Engineer: The target is a sigma factor from Microbacterium: MTTLAPSPRTGEDDPWAGASALLPRVARGDQLAFAELYDLTAGGMFGLLRGMVDDPLRAEKLLEDVFLDVWTRAASFPGRHGSVASWLYGIARRAAARVEPTGSLEDGSAVA

The starting minibinder is: RKLSWRQREKFRKQLLLFALEYPSIAYEFFSSVFNKTTDAEVIYERFKKIAEEVKKKEDEEVNKAIDALIEAYEKIVEED

This is the structural model for those sequences.
Amino acid sequence: MTTLAPSPRTGEDDPWAGASALLPRVARGDQLAFAELYDLTAGGMFGLLRGMVDDPLRAEKLLEDVFLDVWTRAASFPGRHGSVASWLYGIARRAAARVEPTGSLEDGSAVA
Amino acid sequence: RKLSWRQREKFRKQLLLFALEYPSIAYEFFSSVFNKTTDAEVIYERFKKIAEEVKKKEDEEVNKAIDALIEAYEKIVEED
Repeated sequence: MTTLAPSPRTGEDDPWAGASALLPRVARGDQLAFAELYDLTAGGMFGLLRGMVDDPLRAEKLLEDVFLDVWTRAASFPGRHGSVASWLYGIARRAAARVEPTGSLEDGSAVA
Repeated sequence: RKLSWRQREKFRKQLLLFALEYPSIAYEFFSSVFNKTTDAEVIYERFKKIAEEVKKKEDEEVNKAIDALIEAYEKIVEED
């Protein structure tokens, strides 16, 4: 499954819609935009990372890595061709792969 | 005393904002301070120890930013 199913959406479709306007500002080095982006998205990103790894403390470490990647990659956000949620999910998957060279990454599915 | 998720989240945000200006220094904090623990006293002692070593190598502007991080941590811990 290469595409994460979209998060359940009710009403506005994308709880991170405001984040798309923030990403160009983040790409220009706007730290206030970065802080707003973090506030808007970090909880959901943590939930995604918790689905990828077992250890909650490891998921917290990955959350840090994700947002550092967001800072460095914001200029690469496709804008009109991508959703913020899909773009952030891609960053989360890359961060989890870098920290988990073996074993633990296979816990991306439910674990017994 | 263990920090709650909310307390760790608040401090993580502050450390990330610091990292935007001082990424290599922030890496030293990220890699050590929270390692395998949520205990507030252990985190504080690690944070202070790393900060002291970094301050020996950095200028006053960086040192003020590090002091602000320590103060933010102290306030976050006091909220509970």

Analyst: Every structure and outcome here is a computed prediction, not a laboratory measurement.

Engineer: On the binder's first helix, Trp5 touches target Phe46, while Arg12 salt-bridges target Glu60 and touches Leu63 and Glu64. With p.Trp5Tyr/p.Arg12Tyr, which way would binding move?

Analyst: Sharply downward, the prediction says, with no reliable placement for the binder. Losing a positive charge beside the glutamates may matter, as may shrinking the tryptophan.

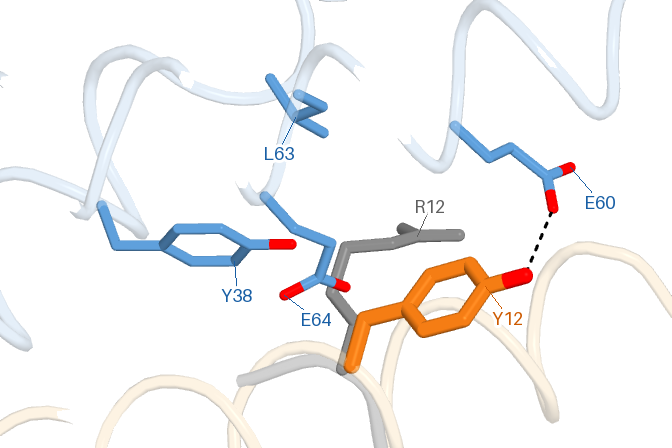
The p.Arg12Tyr site near target Glu60 and Glu64, with the old side chain gray, the new one orange and target residues blue. These views use one predicted model apiece and draw its polar contacts as dashes; a bond that most other predictions lack is treated as absent in the text.

Engineer: Binder Leu16 rests against target Tyr38, Phe67 and Leu68, and binder Leu20 against target Gln31, Phe34 and Trp71. How does p.Leu16Met/p.Leu20Gln alter recognition?

Analyst: Predicted recognition worsens greatly, and the docking is uncertain. Glutamine probably suits that aromatic surface poorly, though the flexible methionine could contribute.

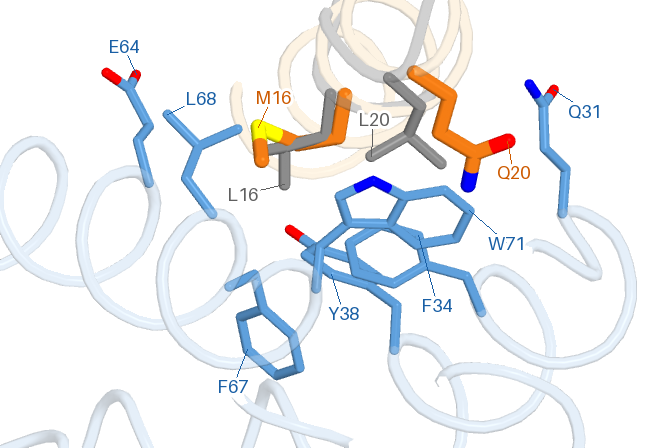
Substitutions p.Leu16Met/p.Leu20Gln overlaid on the earlier pose, near target Phe34, Phe67 and Trp71.

Engineer: Binder Phe30, on the second helix, touches target Glu64; the binder's terminal Asp80 has no lasting contact. Any benefit from p.Phe30Arg/p.Asp80Asn?

Analyst: Yes, a predicted benefit, and this becomes the incumbent. Binder Arg30 salt-bridges target Glu64 and Asp65 and leans on Leu68, while binder Leu16 reaches target Phe34. Charge pairing is the likely reason, although the terminal substitution isn't tested separately.

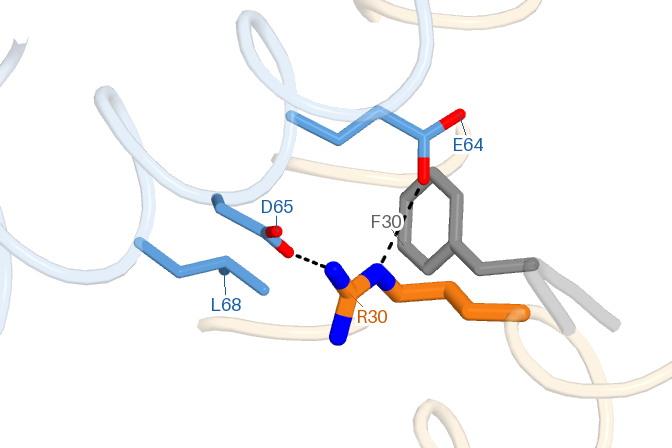
The p.Phe30Arg site with target Glu64, Asp65 and Leu68.

Engineer: Binder Glu9 lies against target Tyr38, and binder Lys36 is in a loop without steady contact. If the incumbent acquires p.Glu9Lys/p.Lys36Gly, where does binding go?

Analyst: Upward, most likely, so both carry forward. Binder Lys9 keeps the Tyr38 contact and has a hydrogen bond to it involving the backbone; binder Gly36 grazes target Leu57. Reversing the charge near target Asp39 may help, as may a more flexible loop.

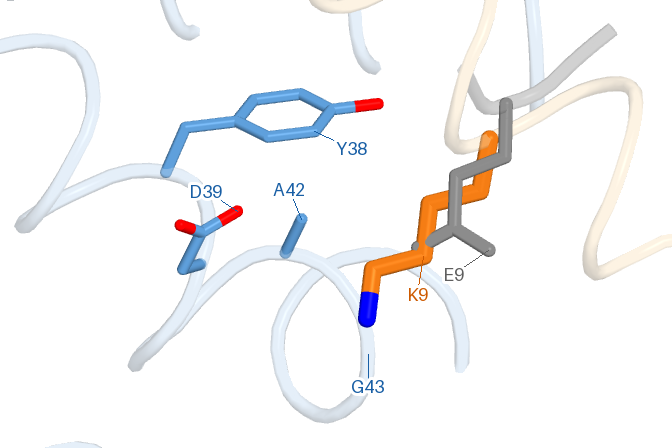
The p.Glu9Lys site with target Tyr38, Asp39 and Ala42.

Engineer: Binder Arg12 now pairs with target Glu60 and Glu64, and binder Glu21 hydrogen-bonds to target Gln31. What does p.Arg12Lys/p.Glu21Asn do to recognition?

Analyst: Predicted recognition is essentially unchanged, so the incumbent stays. Lysine keeps the salt bridges and asparagine the hydrogen bond, suggesting that both positions accept a substitute with the same function.

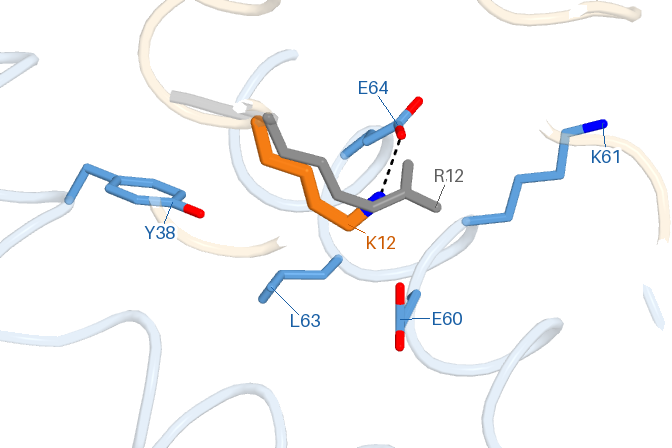
The p.Arg12Lys site with target Glu60 and Glu64.

Engineer: Binder Arg8 pairs with target Glu60, and binder Leu17 touches target Ala35. Binder Leu20 covers the aromatics, and Arg30 bridges the acids. Any gain from p.Arg8Lys/p.Leu17Glu/p.Leu20Val/p.Arg30Gln?

Analyst: None. It's a large predicted liability, without a dependable pose. Weaker hydrophobic packing and the lost charge at 30 are plausible causes that can't be separated.

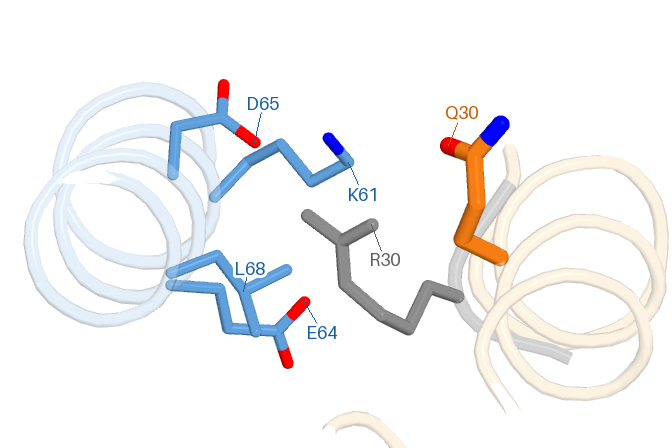
Substitution p.Arg30Gln overlaid on the earlier pose, near target Glu64 and Asp65.

Engineer: Back to binder Leu16 and Leu20, over the target's aromatic patch, with Leu16 also touching target Glu64. Which direction would p.Leu16Asp/p.Leu20Glu take binding?

Analyst: Steeply downward in the prediction, with no trustworthy docking. Burying carboxylates costs them their water, and target Glu64 would probably repel the aspartate.

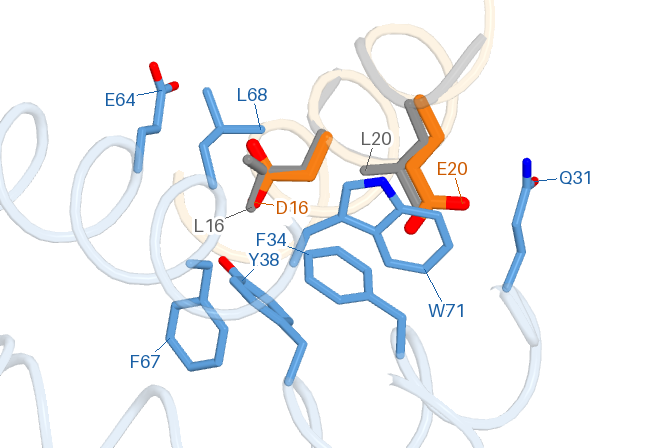
Substitutions p.Leu16Asp/p.Leu20Glu overlaid on the earlier pose, near target Glu64, Phe67 and Trp71.

Engineer: Binder Lys13 lies along target Ala35 and Tyr38 and pairs with Asp39; binder Arg30 pairs with target Glu64 and Asp65. How does p.Lys13Phe/p.Arg30Gln affect recognition?

Analyst: Modelled recognition is much worse. Binder Phe13 reaches target Phe34 but loses Asp39, binder Gln30 keeps only a hydrogen bond to target Glu64, and binder Leu17 leaves target Ala35. Aromatic packing apparently cannot repay the missing salt bridges.

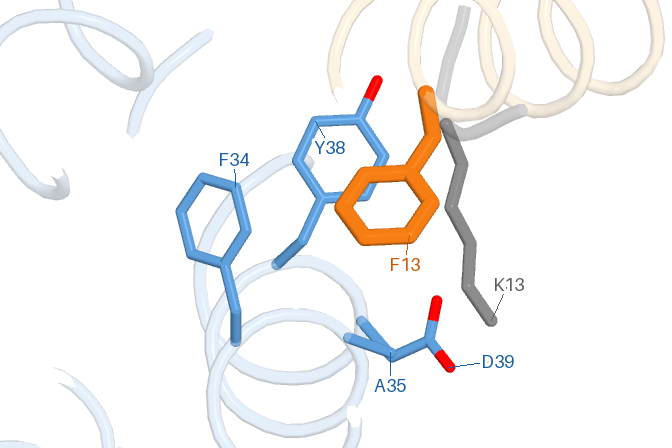
The p.Lys13Phe site with target Phe34, Tyr38 and Asp39.

Engineer: The binder's own Phe34 just brushes target Glu64. Changing it along with the salt-bridging Lys13 and Arg30, and Leu20 on the aromatics, gives p.Lys13Arg/p.Leu20Tyr/p.Arg30Phe/p.Phe34His. Any benefit?

Analyst: None; a large loss is predicted. Binder Arg13 retains target Asp39, and binder His34 hydrogen-bonds to target Glu64. But binder Phe30 forms no salt bridges, and Tyr20 trades target Gln31 and Phe34 for Gly29, keeping Trp71. Those losses seem the likelier causes.

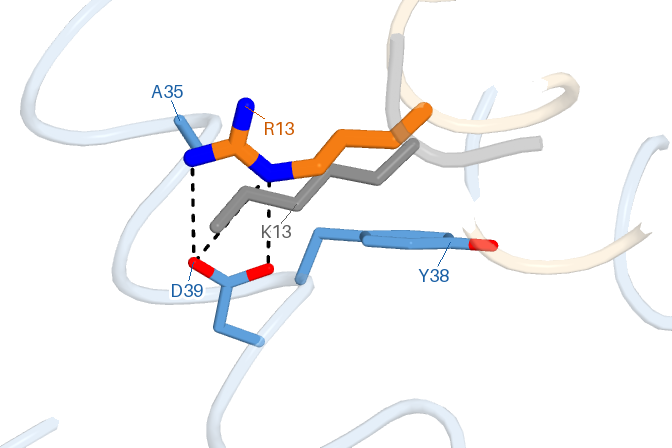
The p.Lys13Arg site with target Ala35, Tyr38 and Asp39.

Engineer: Binder Leu16 sits among target Tyr38, Phe67 and Leu68, while binder loop residue Thr37 skims target Leu57. Where would p.Leu16Gly/p.Thr37Arg send binding?

Analyst: Far downward, most likely. Binder Arg37 settles against target Leu57, but binder Gly16 only grazes target Phe34. Glycine probably leaves a cavity and loosens the helix.

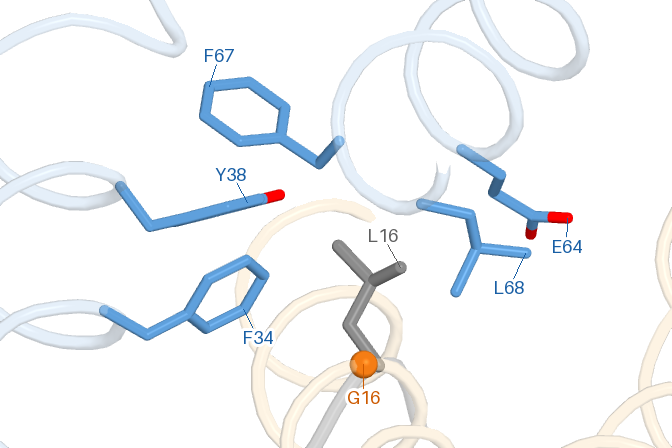
The p.Leu16Gly site with target Phe34, Tyr38, Phe67 and Leu68.

Engineer: Binder Leu17 touches target Ala35, and binder Glu21 bonds to target Gln31. How does p.Leu17Asn/p.Glu21Arg alter recognition?

Analyst: Predicted recognition deteriorates badly, leaving the pose unresolved. Asparagine removes a nonpolar contact and favors helices less, though the charge reversal could also be responsible.

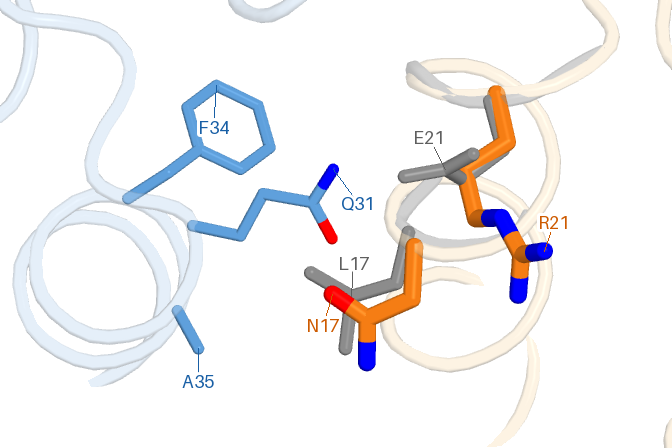
Substitutions p.Leu17Asn/p.Glu21Arg overlaid on the earlier pose, near target Gln31 and Ala35.

Engineer: Binder Lys13 pairs with target Asp39, and both it and Leu17 touch target Ala35. Any advantage in p.Lys13Trp/p.Leu17Gln?

Analyst: No, it's a major predicted liability. Binder Trp13 contacts target Phe34, Ala35 and Tyr38, but the salt bridge disappears, and binder Gln17 merely skims target Gln31. Charge and nonpolar packing may both be missed.

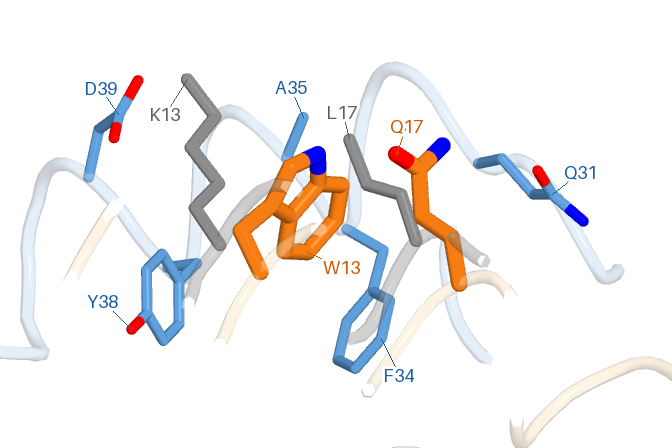
Substitutions p.Lys13Trp/p.Leu17Gln with target Gln31, Ala35 and Asp39.

Engineer: Binder Arg12 and Lys13 pair with target acids, binder Leu16 fills the hydrophobic patch, and binder Phe34 brushes target Glu64. Which way would binding go with p.Arg12Gln/p.Lys13Arg/p.Leu16Phe/p.Phe34Leu?

Analyst: Well downward, by prediction. Binder Phe16 keeps the patch and Arg13 its salt bridge, while Leu34 scarcely engages. However, binder Gln12 leaves the glutamates for target Tyr38, and binder Arg30 loses target Asp65. Weakened charge pairing is a plausible explanation.

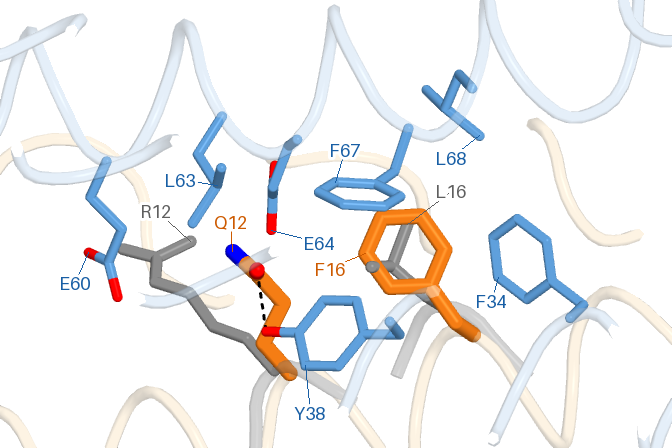
Substitutions p.Arg12Gln/p.Leu16Phe with target Tyr38, Glu60, Glu64 and Phe67.

Engineer: Binder Gln14 and Tyr27 make no steady contact, Leu16 occupies the patch, and Glu21 bonds to target Gln31. How does p.Gln14His/p.Leu16Ile/p.Glu21Asp/p.Tyr27Glu change recognition?

Analyst: Predicted recognition improves, making this the incumbent. Binder Ile16 keeps the leucine's partners and touches target Phe34, as binder Leu17 now does, and binder Ala19 meets target Leu68. Binder Asp21 preserves the hydrogen bond, while His14 and Glu27 stay clear. Snugger packing may explain it, but no single substitution can be credited.

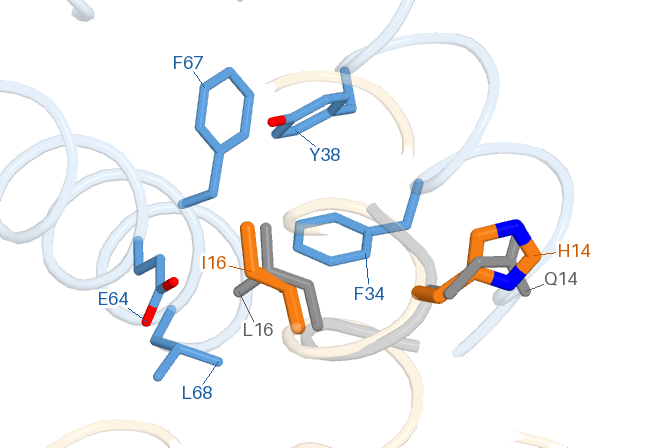
Substitutions p.Gln14His/p.Leu16Ile with target Phe34, Tyr38, Phe67 and Leu68.

Engineer: Binder Ser24 and Ser32, on the second helix, have no lasting target contact. Any benefit from p.Ser24Asp/p.Ser32Asn?

Analyst: No predicted benefit or harm, so neither is kept. Both replacements remain off the interface, which probably explains it.

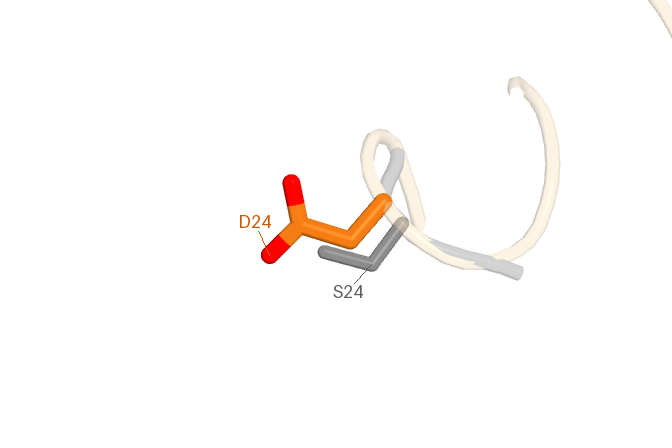
The p.Ser24Asp site, with no target residue close enough to draw.

Engineer: Binder Arg46 and Glu53, on the third helix, also lack steady contacts. Where would p.Arg46Asn/p.Glu53Val move binding?

Analyst: Probably nowhere, and the incumbent stands. Neither new side chain engages the target, so their chemistry seems to matter little.

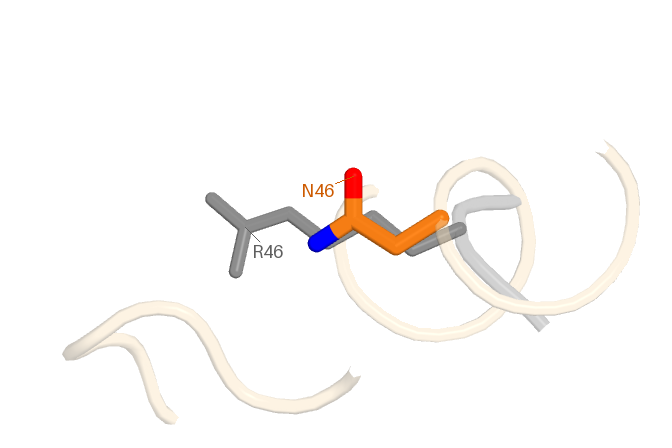
The p.Arg46Asn site, with no target residue within drawing range.

Engineer: Binder Arg8 and Lys13 pair with target Glu60 and Asp39, respectively, while binder Ile16 and Leu20 cover the aromatics. How does p.Arg8Lys/p.Lys13Tyr/p.Ile16Lys/p.Leu20Thr alter recognition?

Analyst: Predicted recognition collapses, and no pose is credible. Polar groups on the hydrophobic patch and an uncharged residue facing target Asp39 are likely contributors.

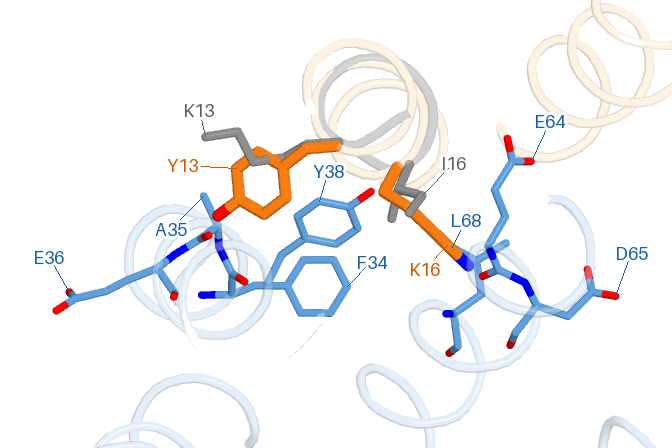
Substitutions p.Lys13Tyr/p.Ile16Lys overlaid on the earlier pose, near target Phe34, Tyr38 and Leu68.

Engineer: Which design comes out best overall?

Analyst: The one carrying p.Glu9Lys/p.Gln14His/p.Leu16Ile/p.Glu21Asp/p.Tyr27Glu/p.Phe30Arg/p.Lys36Gly/p.Asp80Asn. It is predicted to be far better than the start, with a confidently modelled interface: RKLSWRQRKKFRKHLILFALDYPSIAEEFRSSVFNGTTDAEVIYERFKKIAEEVKKKEDEEVNKAIDALIEAYEKIVEEN

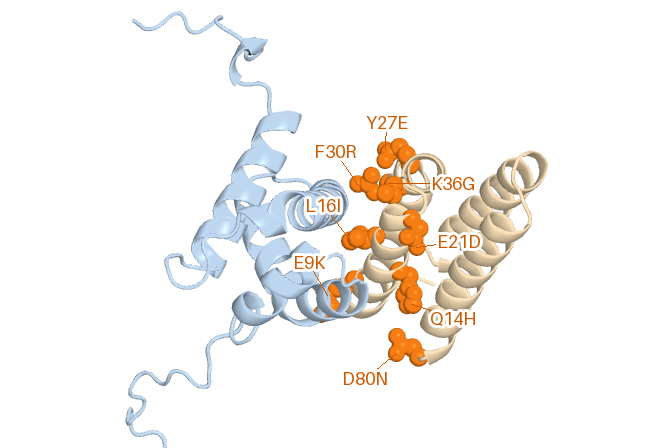
The final complex, target pale blue and binder pale orange, with side chains that differ from the start as orange spheres.

Engineer: What does this target want from a binder?

Analyst: The predictions favor a hydrophobic helix face flanked by positive charges. Binder Ile16, Leu17 and Leu20 cover target Phe34, Ala35, Tyr38, Phe67, Leu68 and Trp71, while binder Trp5 meets target Phe46.

Around that core, they favor binder Arg8 against target Glu60, arginine or lysine at 12 against Glu60 and Glu64, Lys13 against Asp39, and Arg30 against Glu64 and Asp65. Binder Lys9 lies on target Tyr38, and position 21 takes an acid or amide that hydrogen-bonds to target Gln31.

They disfavor polar or charged side chains at binder positions 16, 17 and 20, glycine at 16, and loss of positive charge at 12, 13 or 30. Because substitutions always came in groups, these preferences are inferences from combinations.